Substitutions in a minibinder against a superfamily II helicase

The target is a DNA or RNA helicase of superfamily II from Desulfovibrionaceae, or possibly one domain of it.

Target sequence: MTNDKAFGNVIYSYTRAQAIADGVLIDVTAEAKAHGFKVPVAITDHLFNVYVDAPTGLEAEGQSTAGRLHDLLTLAMLAARTSKGTDRAYFKISFLMTPGKIETVEVIAHIGPGDHGEPVLTIMLPEDD

Starting binder sequence: MKLEDFVDDYYEITEEQLKEFIAALSKYGEVEYEEEEEDGERYYEIYVELEGRLYELRMKKIQ

The two are predicted to dock like this:
């Protein structure tokens, strides 16, 4: 009985706040605001760690994590603005992964309820959905 | 929820931010823009062609 608060604090499944605290979601709300997004925005750890975080050794190719994040948010904004009546938009983005190797991946921008029912946006790979 | 409800149809942008926006989109398609004035306000009208689709965006110029 005395541990109800500890278990009560985990009444729901894994929360978005816990996901951000654990690094499963990376909060990019401040950067997204500059791209016109009006809600909290996070990207999944898989999308961030594999693609958005610039691989070591690409600085001479002009690559940076900030620049790759900027490109992602620009394309996500375009996809979201042109969506009609959907909670998911799909877009493709290309990332330089090594000198001479570019990967093109499909990305999903999803609007849904956060921990308190507020609208939140998650940018993810299709396998993260 | 609808995605379009949670992104501004129009927002303010500096010329430097415009150049960054153009650079990002130009990796994927043709991008052109022009400056316009309407009701005493300055705007960028931006035209983006990606994979056979044409997008038209308007952003308020600030400075």
């Amino acid at each position: 009985m005395t541990n109800d608060k500890a278990f009560g604090n985990v009444i729901y499944s894994y929360t978005r706040a816990q996901a951000i605290a654990d690094g499963v979601l990376i909060d990019v709300t401040a950067e997204a605001k500059a791209h016109g997004f009006k809600v909290p925005v996070a990207i999944t750890d898989h999308l961030f760690n594999v693609y958005v975080d610039a691989p070591t050794g690409l600085e001479a190719e002009g690559q940076s994590t900030a620049g790759r994040l900027h490109d992602l948010l620009t394309l996500a904004m375009l996809a979201a603005r042109t969506s009609k009546g959907t909670d998911r938009a799909y877009f493709k983005i290309s990332f330089l992964m090594t000198p001479g190797k570019i990967e093109t991946v499909e990305v999903i921008a999803h609007i849904g309820p956060g921990d308190h029912g507020e609208p939140v946006l998650t940018i993810m790979l299709p396998e993260d959905d | 929820m609808k995605l379009e409800d949670f992104v501004d149809d129009y927002y303010e942008i500096t010329e430097e931010q415009l150049k960054e926006f153009i650079a990002a989109l130009s990796k994927y398609g043709e991008v052109e823009y022009e400056e316009e004035e309407e009701d005493g306000e300055r705007y960028y009208e931006i035209y983006v062609e990606l994979e056979g689709r044409l997008y038209e965006l308007r952003m308020k110029k600030i400075q």

All structures and binding effects here come from modelling, and none has been tested experimentally.

The first design puts phenylalanine in place of the binder's Leu25, a helix residue resting on the target's Thr74 and Leu75. Predicted affinity decreases sharply. No reliable binding arrangement emerges, so the larger ring may be hard to accommodate in this setting.

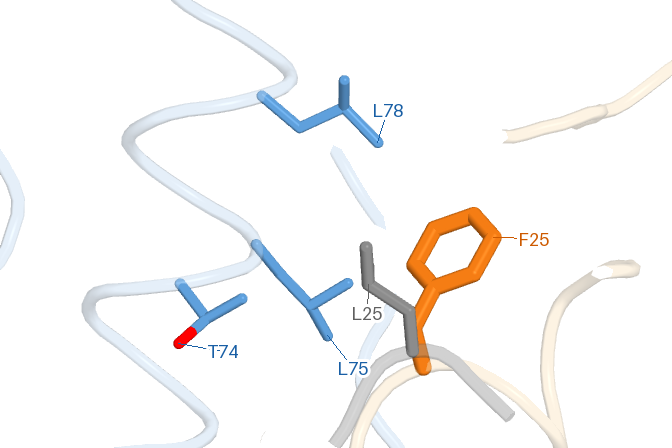
Phenylalanine (orange) in place of Leu25 (gray), with target Thr74, Leu75 and Leu78 in blue. In every panel, a dashed line is a polar contact in that particular model; the text counts only contacts that most of the models share.

Next comes phenylalanine in place of Val7, a loop residue touching target Phe37 and Arg81. The design scores about level with the start, which remains the running best. The ring also reaches target Gly36, Met77 and Ala80, but the wider contact brings no evident gain.

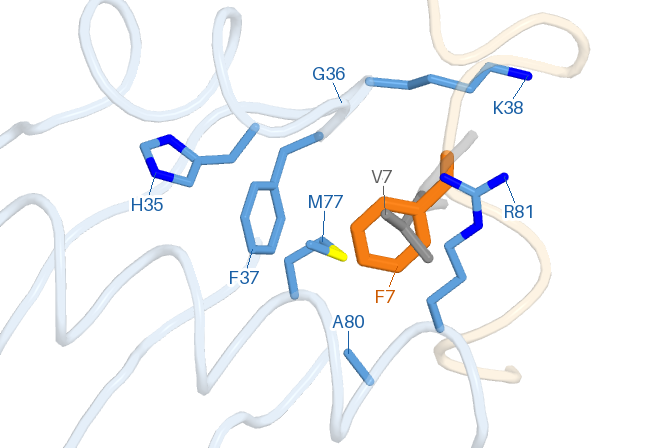
Phenylalanine in place of Val7, near target Phe37, Met77 and Arg81.

This design combines isoleucine in place of Glu4 and Asp9, valine in place of Phe6, and arginine in place of Lys27. On the target, Glu4 meets Lys84 and Gly85, Asp9's backbone bonds to Arg81, Phe6 covers Val39, Ile111 and Pro119, and Lys27 pairs with Asp71. The set is predicted to weaken binding. The binder cannot be placed with confidence, and no substitution can be singled out.

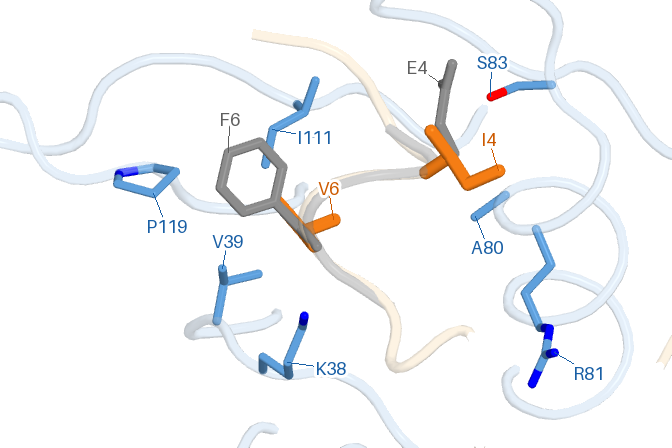
Valine in place of Phe6 and isoleucine in place of Glu4, near target Val39, Ser83 and Ile111.

Alanine goes in place of Glu4, the loop residue that lies against target Lys84 and hydrogen-bonds to Gly85's backbone. Predicted affinity hardly changes, and Glu4 stays. Alanine only grazes target Ala80, Arg81 and Ser83, suggesting that the glutamate's contacts are dispensable here.

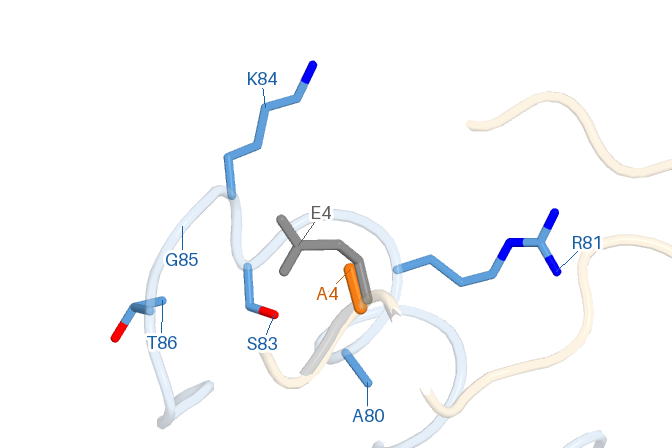
Alanine in place of Glu4, near target Ser83, Lys84 and Gly85.

Another design has glutamine in place of Val7 and Tyr28, leucine in place of Asp8, and tyrosine in place of Leu25. The original loop pair contacts target Gly36 through Lys38 and Arg81, while the helix pair contacts Thr74, Leu75, Ile93 and Ser94. It scores far below the running best. There is no dependable structure to inspect, though putting polar glutamines against hydrophobic surface could contribute.

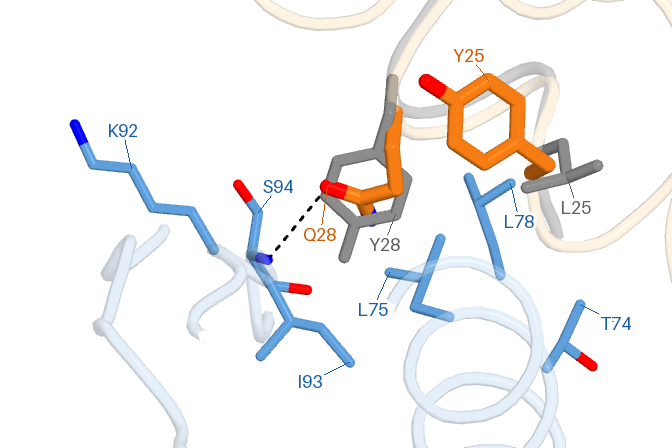
Glutamine in place of Tyr28 and tyrosine in place of Leu25, near target Leu75, Ile93 and Ser94.

Tryptophan in place of Asp5 comes with valine in place of Phe6. Both original residues bond to target Lys38 through their backbones, and Phe6 also sits on Val39, Ile111 and Pro119. By the model, this design is much less likely to bind. Its placement is uncertain; valine may underfill that hydrophobic patch, or tryptophan may disturb the loop.

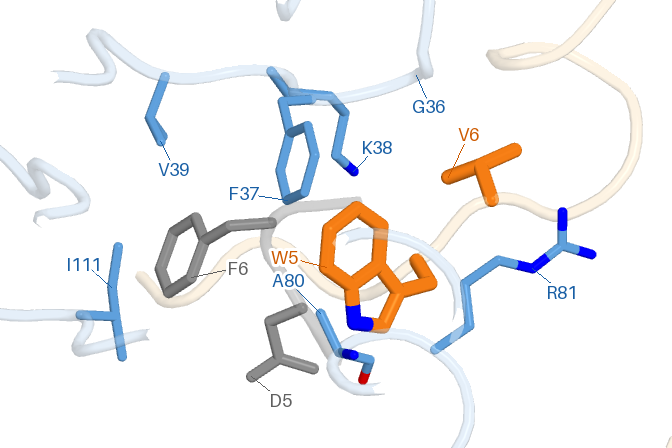
Tryptophan in place of Asp5 and valine in place of Phe6, overlaid on the earlier pose near target Lys38, Val39 and Ile111.

On the binder's third strand, histidine goes in place of Tyr55, which touches target Leu78 and Thr82. The modelled interaction is about as strong as before, and Tyr55 stays. Histidine keeps both partners, so a smaller ring appears sufficient.

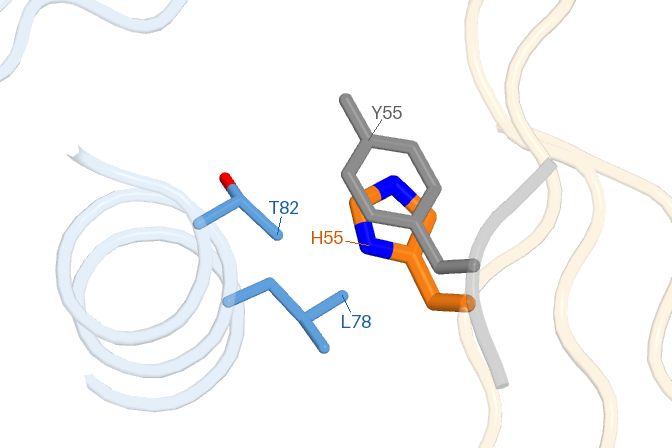
Histidine in place of Tyr55, beside target Leu78 and Thr82.

Isoleucine in place of Phe6 is paired with leucine in place of Tyr55, exchanging the rings over the target's Val39 patch and its Leu78 and Thr82. Predicted affinity decreases. Ile6 trades target Pro119 for Phe37 and Leu121, Leu55 keeps the old partners, and binder Met1 loses target Gly112 and Pro113. That looser end may matter, but either substitution could be responsible.

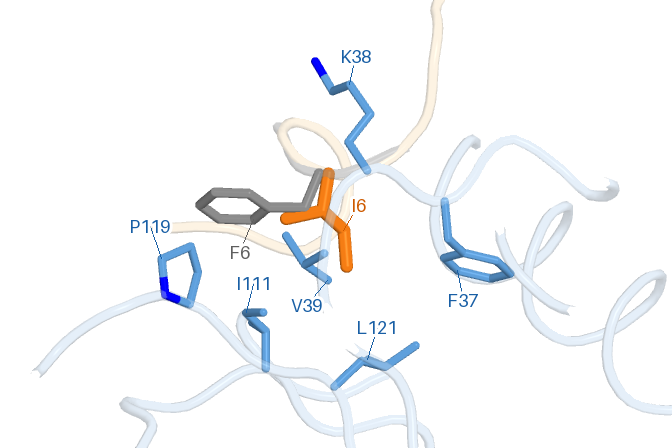
Isoleucine in place of Phe6, near target Val39, Ile111 and Leu121.

Now phenylalanine goes in place of Val7 and Tyr11, valine in place of Ala24, and arginine in place of Lys27. The old loop residues touch target His35 through Phe37 and Arg81; the helix residues meet Asp71 and Thr74. The modelled interaction gets stronger, making this the running best. Phe7 adds target Ala80 and Phe11 adds Arg81, while Val24 keeps the same neighbours and Arg27 keeps the Asp71 salt bridge. Fuller hydrophobic packing may outweigh the loss of backbone bonds to target Gly36 and Lys38, but the credit belongs to the whole set.

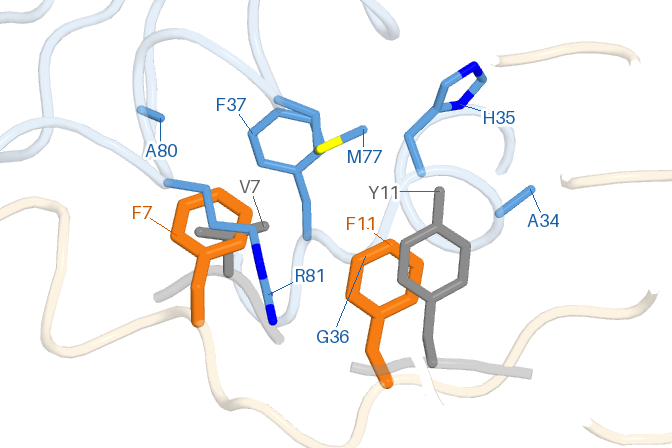
Phenylalanine in place of Val7 and Tyr11, near target His35, Phe37 and Arg81.

On that background, isoleucine goes in place of Phe6, which still covers target Val39, Ile111 and Pro119. Predicted affinity increases, and the substitution is carried forward. Ile6 touches target Phe37, Val39 and Ile111 and restores the backbone bond to Lys38, while binder Phe7 reaches target Met77. The more compact side chain may suit a bulky neighbour at position 7, which the earlier isoleucine design lacks.

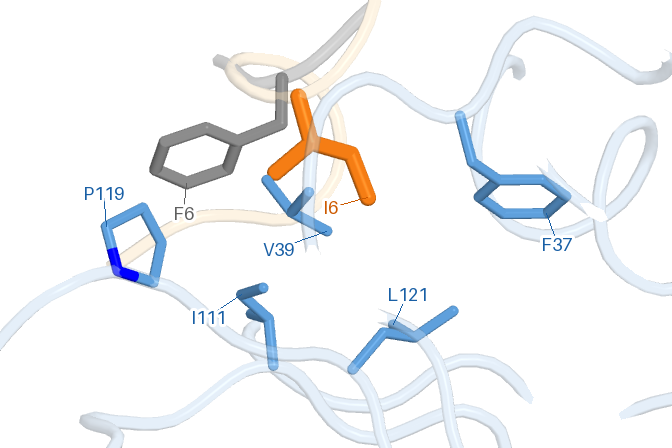
Isoleucine in place of Phe6, near target Phe37, Val39 and Ile111.

Serine in place of Lys2 and alanine in place of Glu4 shorten the residues lying along target Lys84 and Gly85. The design scores below the running best. Ser2 hydrogen-bonds to Gly85's backbone, but Ala4 merely brushes target Ala80 and Ser83. Perhaps the new bond cannot replace what both longer side chains provide.

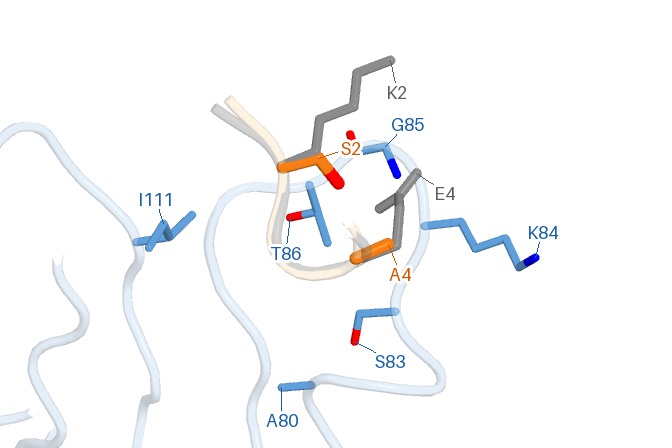
Serine in place of Lys2 and alanine in place of Glu4, near target Lys84 and Gly85.

Methionine goes in place of Ile6, over target Phe37, Val39 and Ile111, along with phenylalanine in place of Val48, a second-strand residue touching target Leu78. Together they are predicted to weaken binding. Met6 adds target Leu121 and Phe48 keeps Leu78, but binder Leu25 loses target Thr74 and Leu78. The ring could be crowding the helix away, although methionine's effect is not separable.

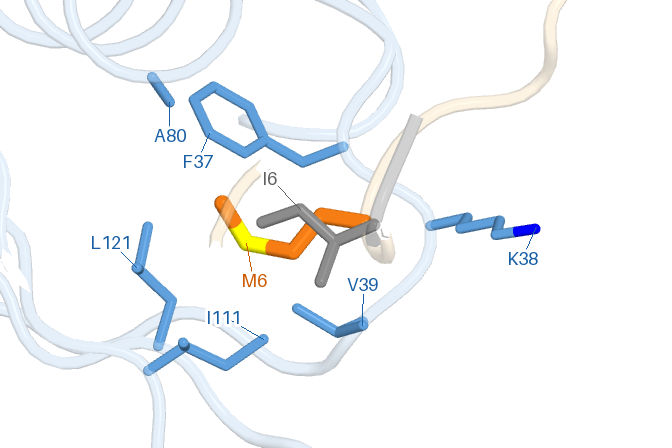
Methionine in place of Ile6, near target Val39, Ile111 and Leu121.

The next design has arginine in place of Lys2, proline in place of Asp8, tyrosine in place of Phe21 and leucine in place of Arg27. On the target, Lys2 touches Gly85, Asp8 touches Lys38, Phe21 sits among His35, His70, Thr74 and Met77, and Arg27 pairs with Asp71. The modelled interaction gets much weaker. Arg2 keeps its contact, Pro8 scarcely reaches the target, and the salt bridge disappears. Tyr21 bonds to target Ala34's backbone but leaves His70 and Met77. Lost charge pairing and lost packing are both plausible causes.

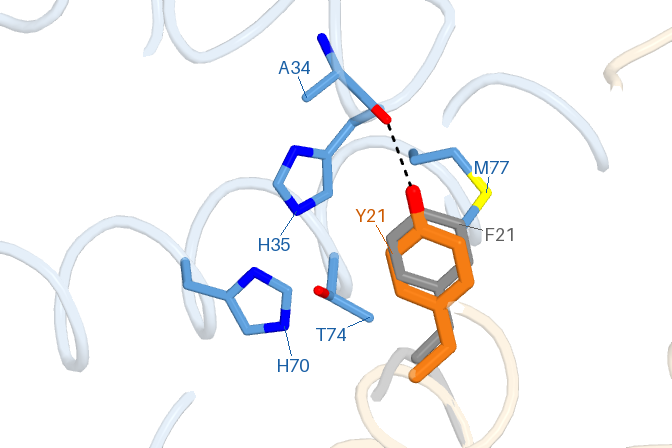
Tyrosine in place of Phe21, near target Ala34, His35, His70 and Met77.

Serine in place of Lys2, beside target Gly85, is now tried alone. Predicted affinity is essentially unchanged, and Lys2 stays. Serine makes only glancing contact, while binder Asp8 regains its backbone bond to target Gly36. The earlier paired loss therefore seems to involve Ala4, either on this background or in combination with serine.

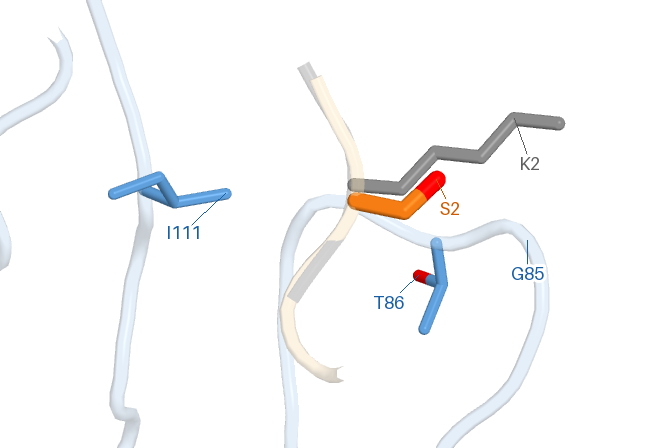
Serine in place of Lys2, near target Gly85, Thr86 and Ile111.

Isoleucine goes in place of Val24, which touches target Asp71 and Thr74, and serine in place of Arg58, whose third-strand backbone bonds to target Arg81. This design scores far below the running best. Ile24 adds target His70, but Ser58 loses the bond, and binder Val48 leaves target Leu78. Extra bulk may shift the helix, or serine may loosen the strand.

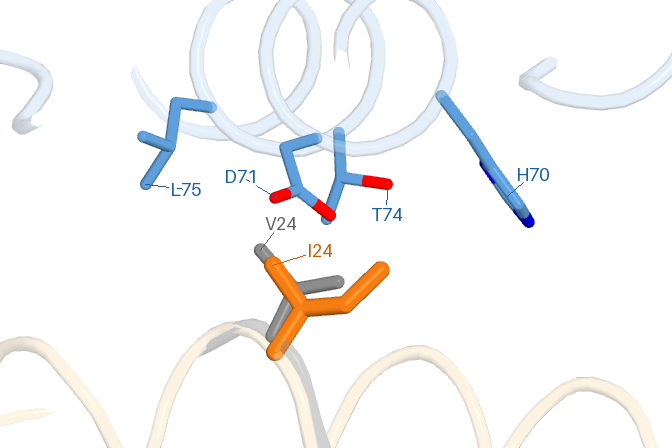
Isoleucine in place of Val24, near target His70, Asp71 and Thr74.

Valine in place of Phe11 changes the loop residue over target His35 and Gly36. The model rates this design less likely to bind. Val11 touches target Gly36 and Arg81 but misses His35, suggesting that the ring's reach toward the histidine is useful.

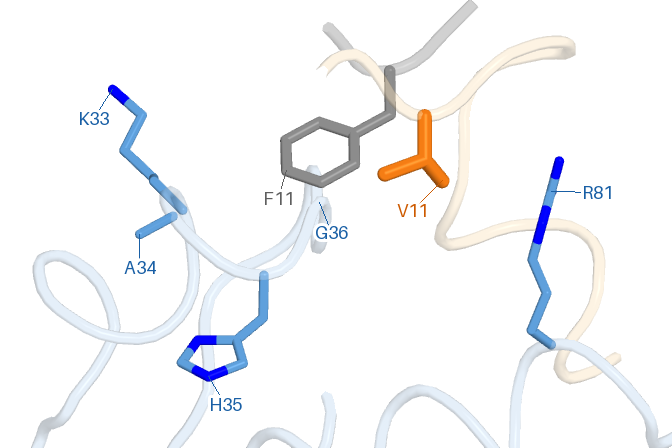
Valine in place of Phe11, near target His35, Gly36 and Arg81.

Several starting residues return together: phenylalanine in place of Ile6, valine in place of Phe7, tyrosine in place of Phe11 and alanine in place of Val24. The outgoing loop residues span target His35 through Val39, Met77, Ala80, Arg81 and Ile111, and Val24 meets Asp71 and Thr74. Predicted affinity decreases greatly. Val7 retains only target Phe37 and Arg81, Tyr11 has no lasting contact, and Ala24 loses Asp71. Backbone bonds to target Gly36 and Lys38 are gained, so packing appears to count for more here.

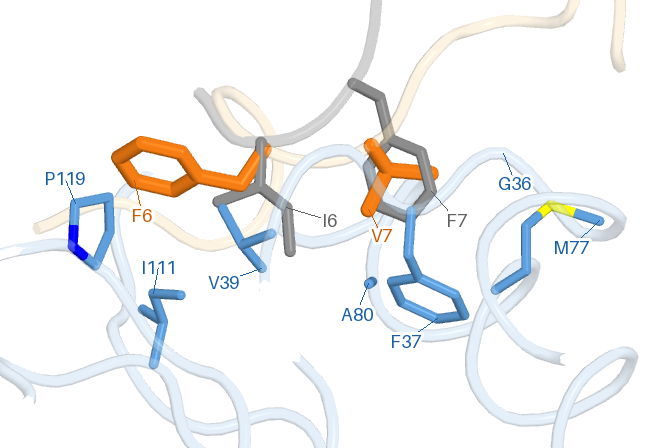
Phenylalanine in place of Ile6 and valine in place of Phe7, near target Phe37, Val39 and Met77.

Phenylalanine goes in place of both Leu3 and Leu25. Leu3 sits among target Ala80, Ser83, Asp87, Arg88, Ala89 and Ile111, while Leu25 now touches Thr74 and Leu78. The pair is predicted to strengthen binding and becomes the running best. Phe3 keeps the backbone bond to target Thr86 and extends to Ala109 and Leu121, plausibly filling a hydrophobic pocket more completely. Phe25 keeps the leucine's partners. It may fit now that position 25 faces target Leu78 instead of Leu75, or Phe3 may offset the cost seen in the first design.

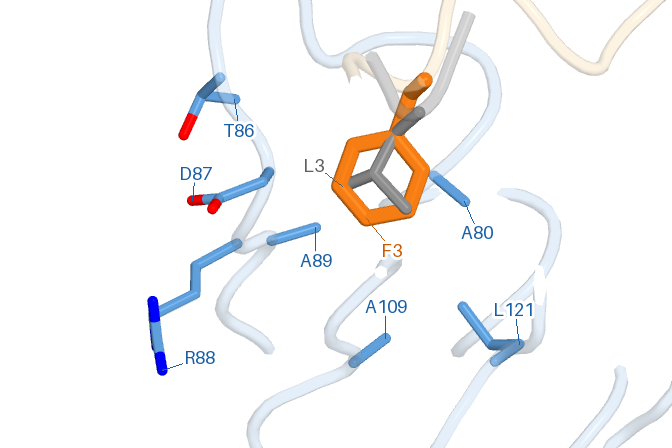
Phenylalanine in place of Leu3, near target Ala80, Ala89, Ala109 and Leu121.

That design is the best overall, with predicted affinity far above the start. It carries Phe3, Ile6, Phe7, Phe11, Val24, Phe25 and Arg27.

Final binder sequence: MKFEDIFDDYFEITEEQLKEFIAVFSRYGEVEYEEEEEDGERYYEIYVELEGRLYELRMKKIQ

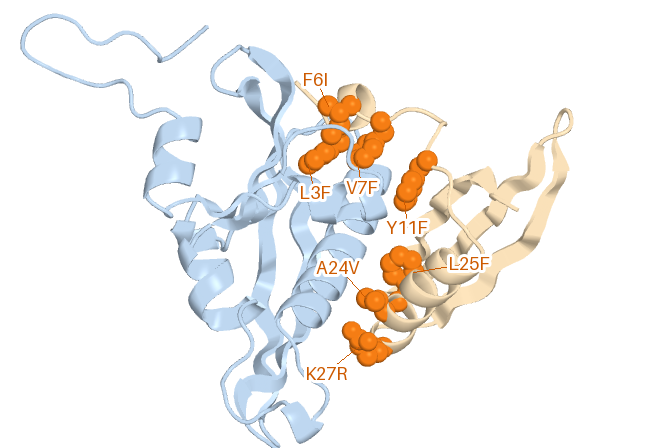
The final complex, with the target pale blue, the binder pale orange and the substituted side chains as orange spheres.

For this target, the predictions favor a hydrophobic binder loop: phenylalanine at 3 reaching target Ala109 and Leu121, isoleucine at 6 over Val39 and Ile111, and phenylalanines at 7 and 11 near Phe37, Arg81 and His35. Single substitutions support Ile6 and Phe11; the other gains come in combinations. In the binder helix, the favored design has Phe21, Val24, Phe25 and Tyr28 along the target surface from His70 to Leu78, with a positive side chain at 27 facing Asp71. Binder positions 2, 4 and 55 each tolerate a smaller residue when changed alone.

The predictions argue against valine at binder position 11, and against the combinations that put valine at 6, remove the charge at 27, or enlarge Val24 or Val48. Phenylalanine at 25 is unfavorable alone in the starting binder, so it needs to be judged together with the rest of the interface.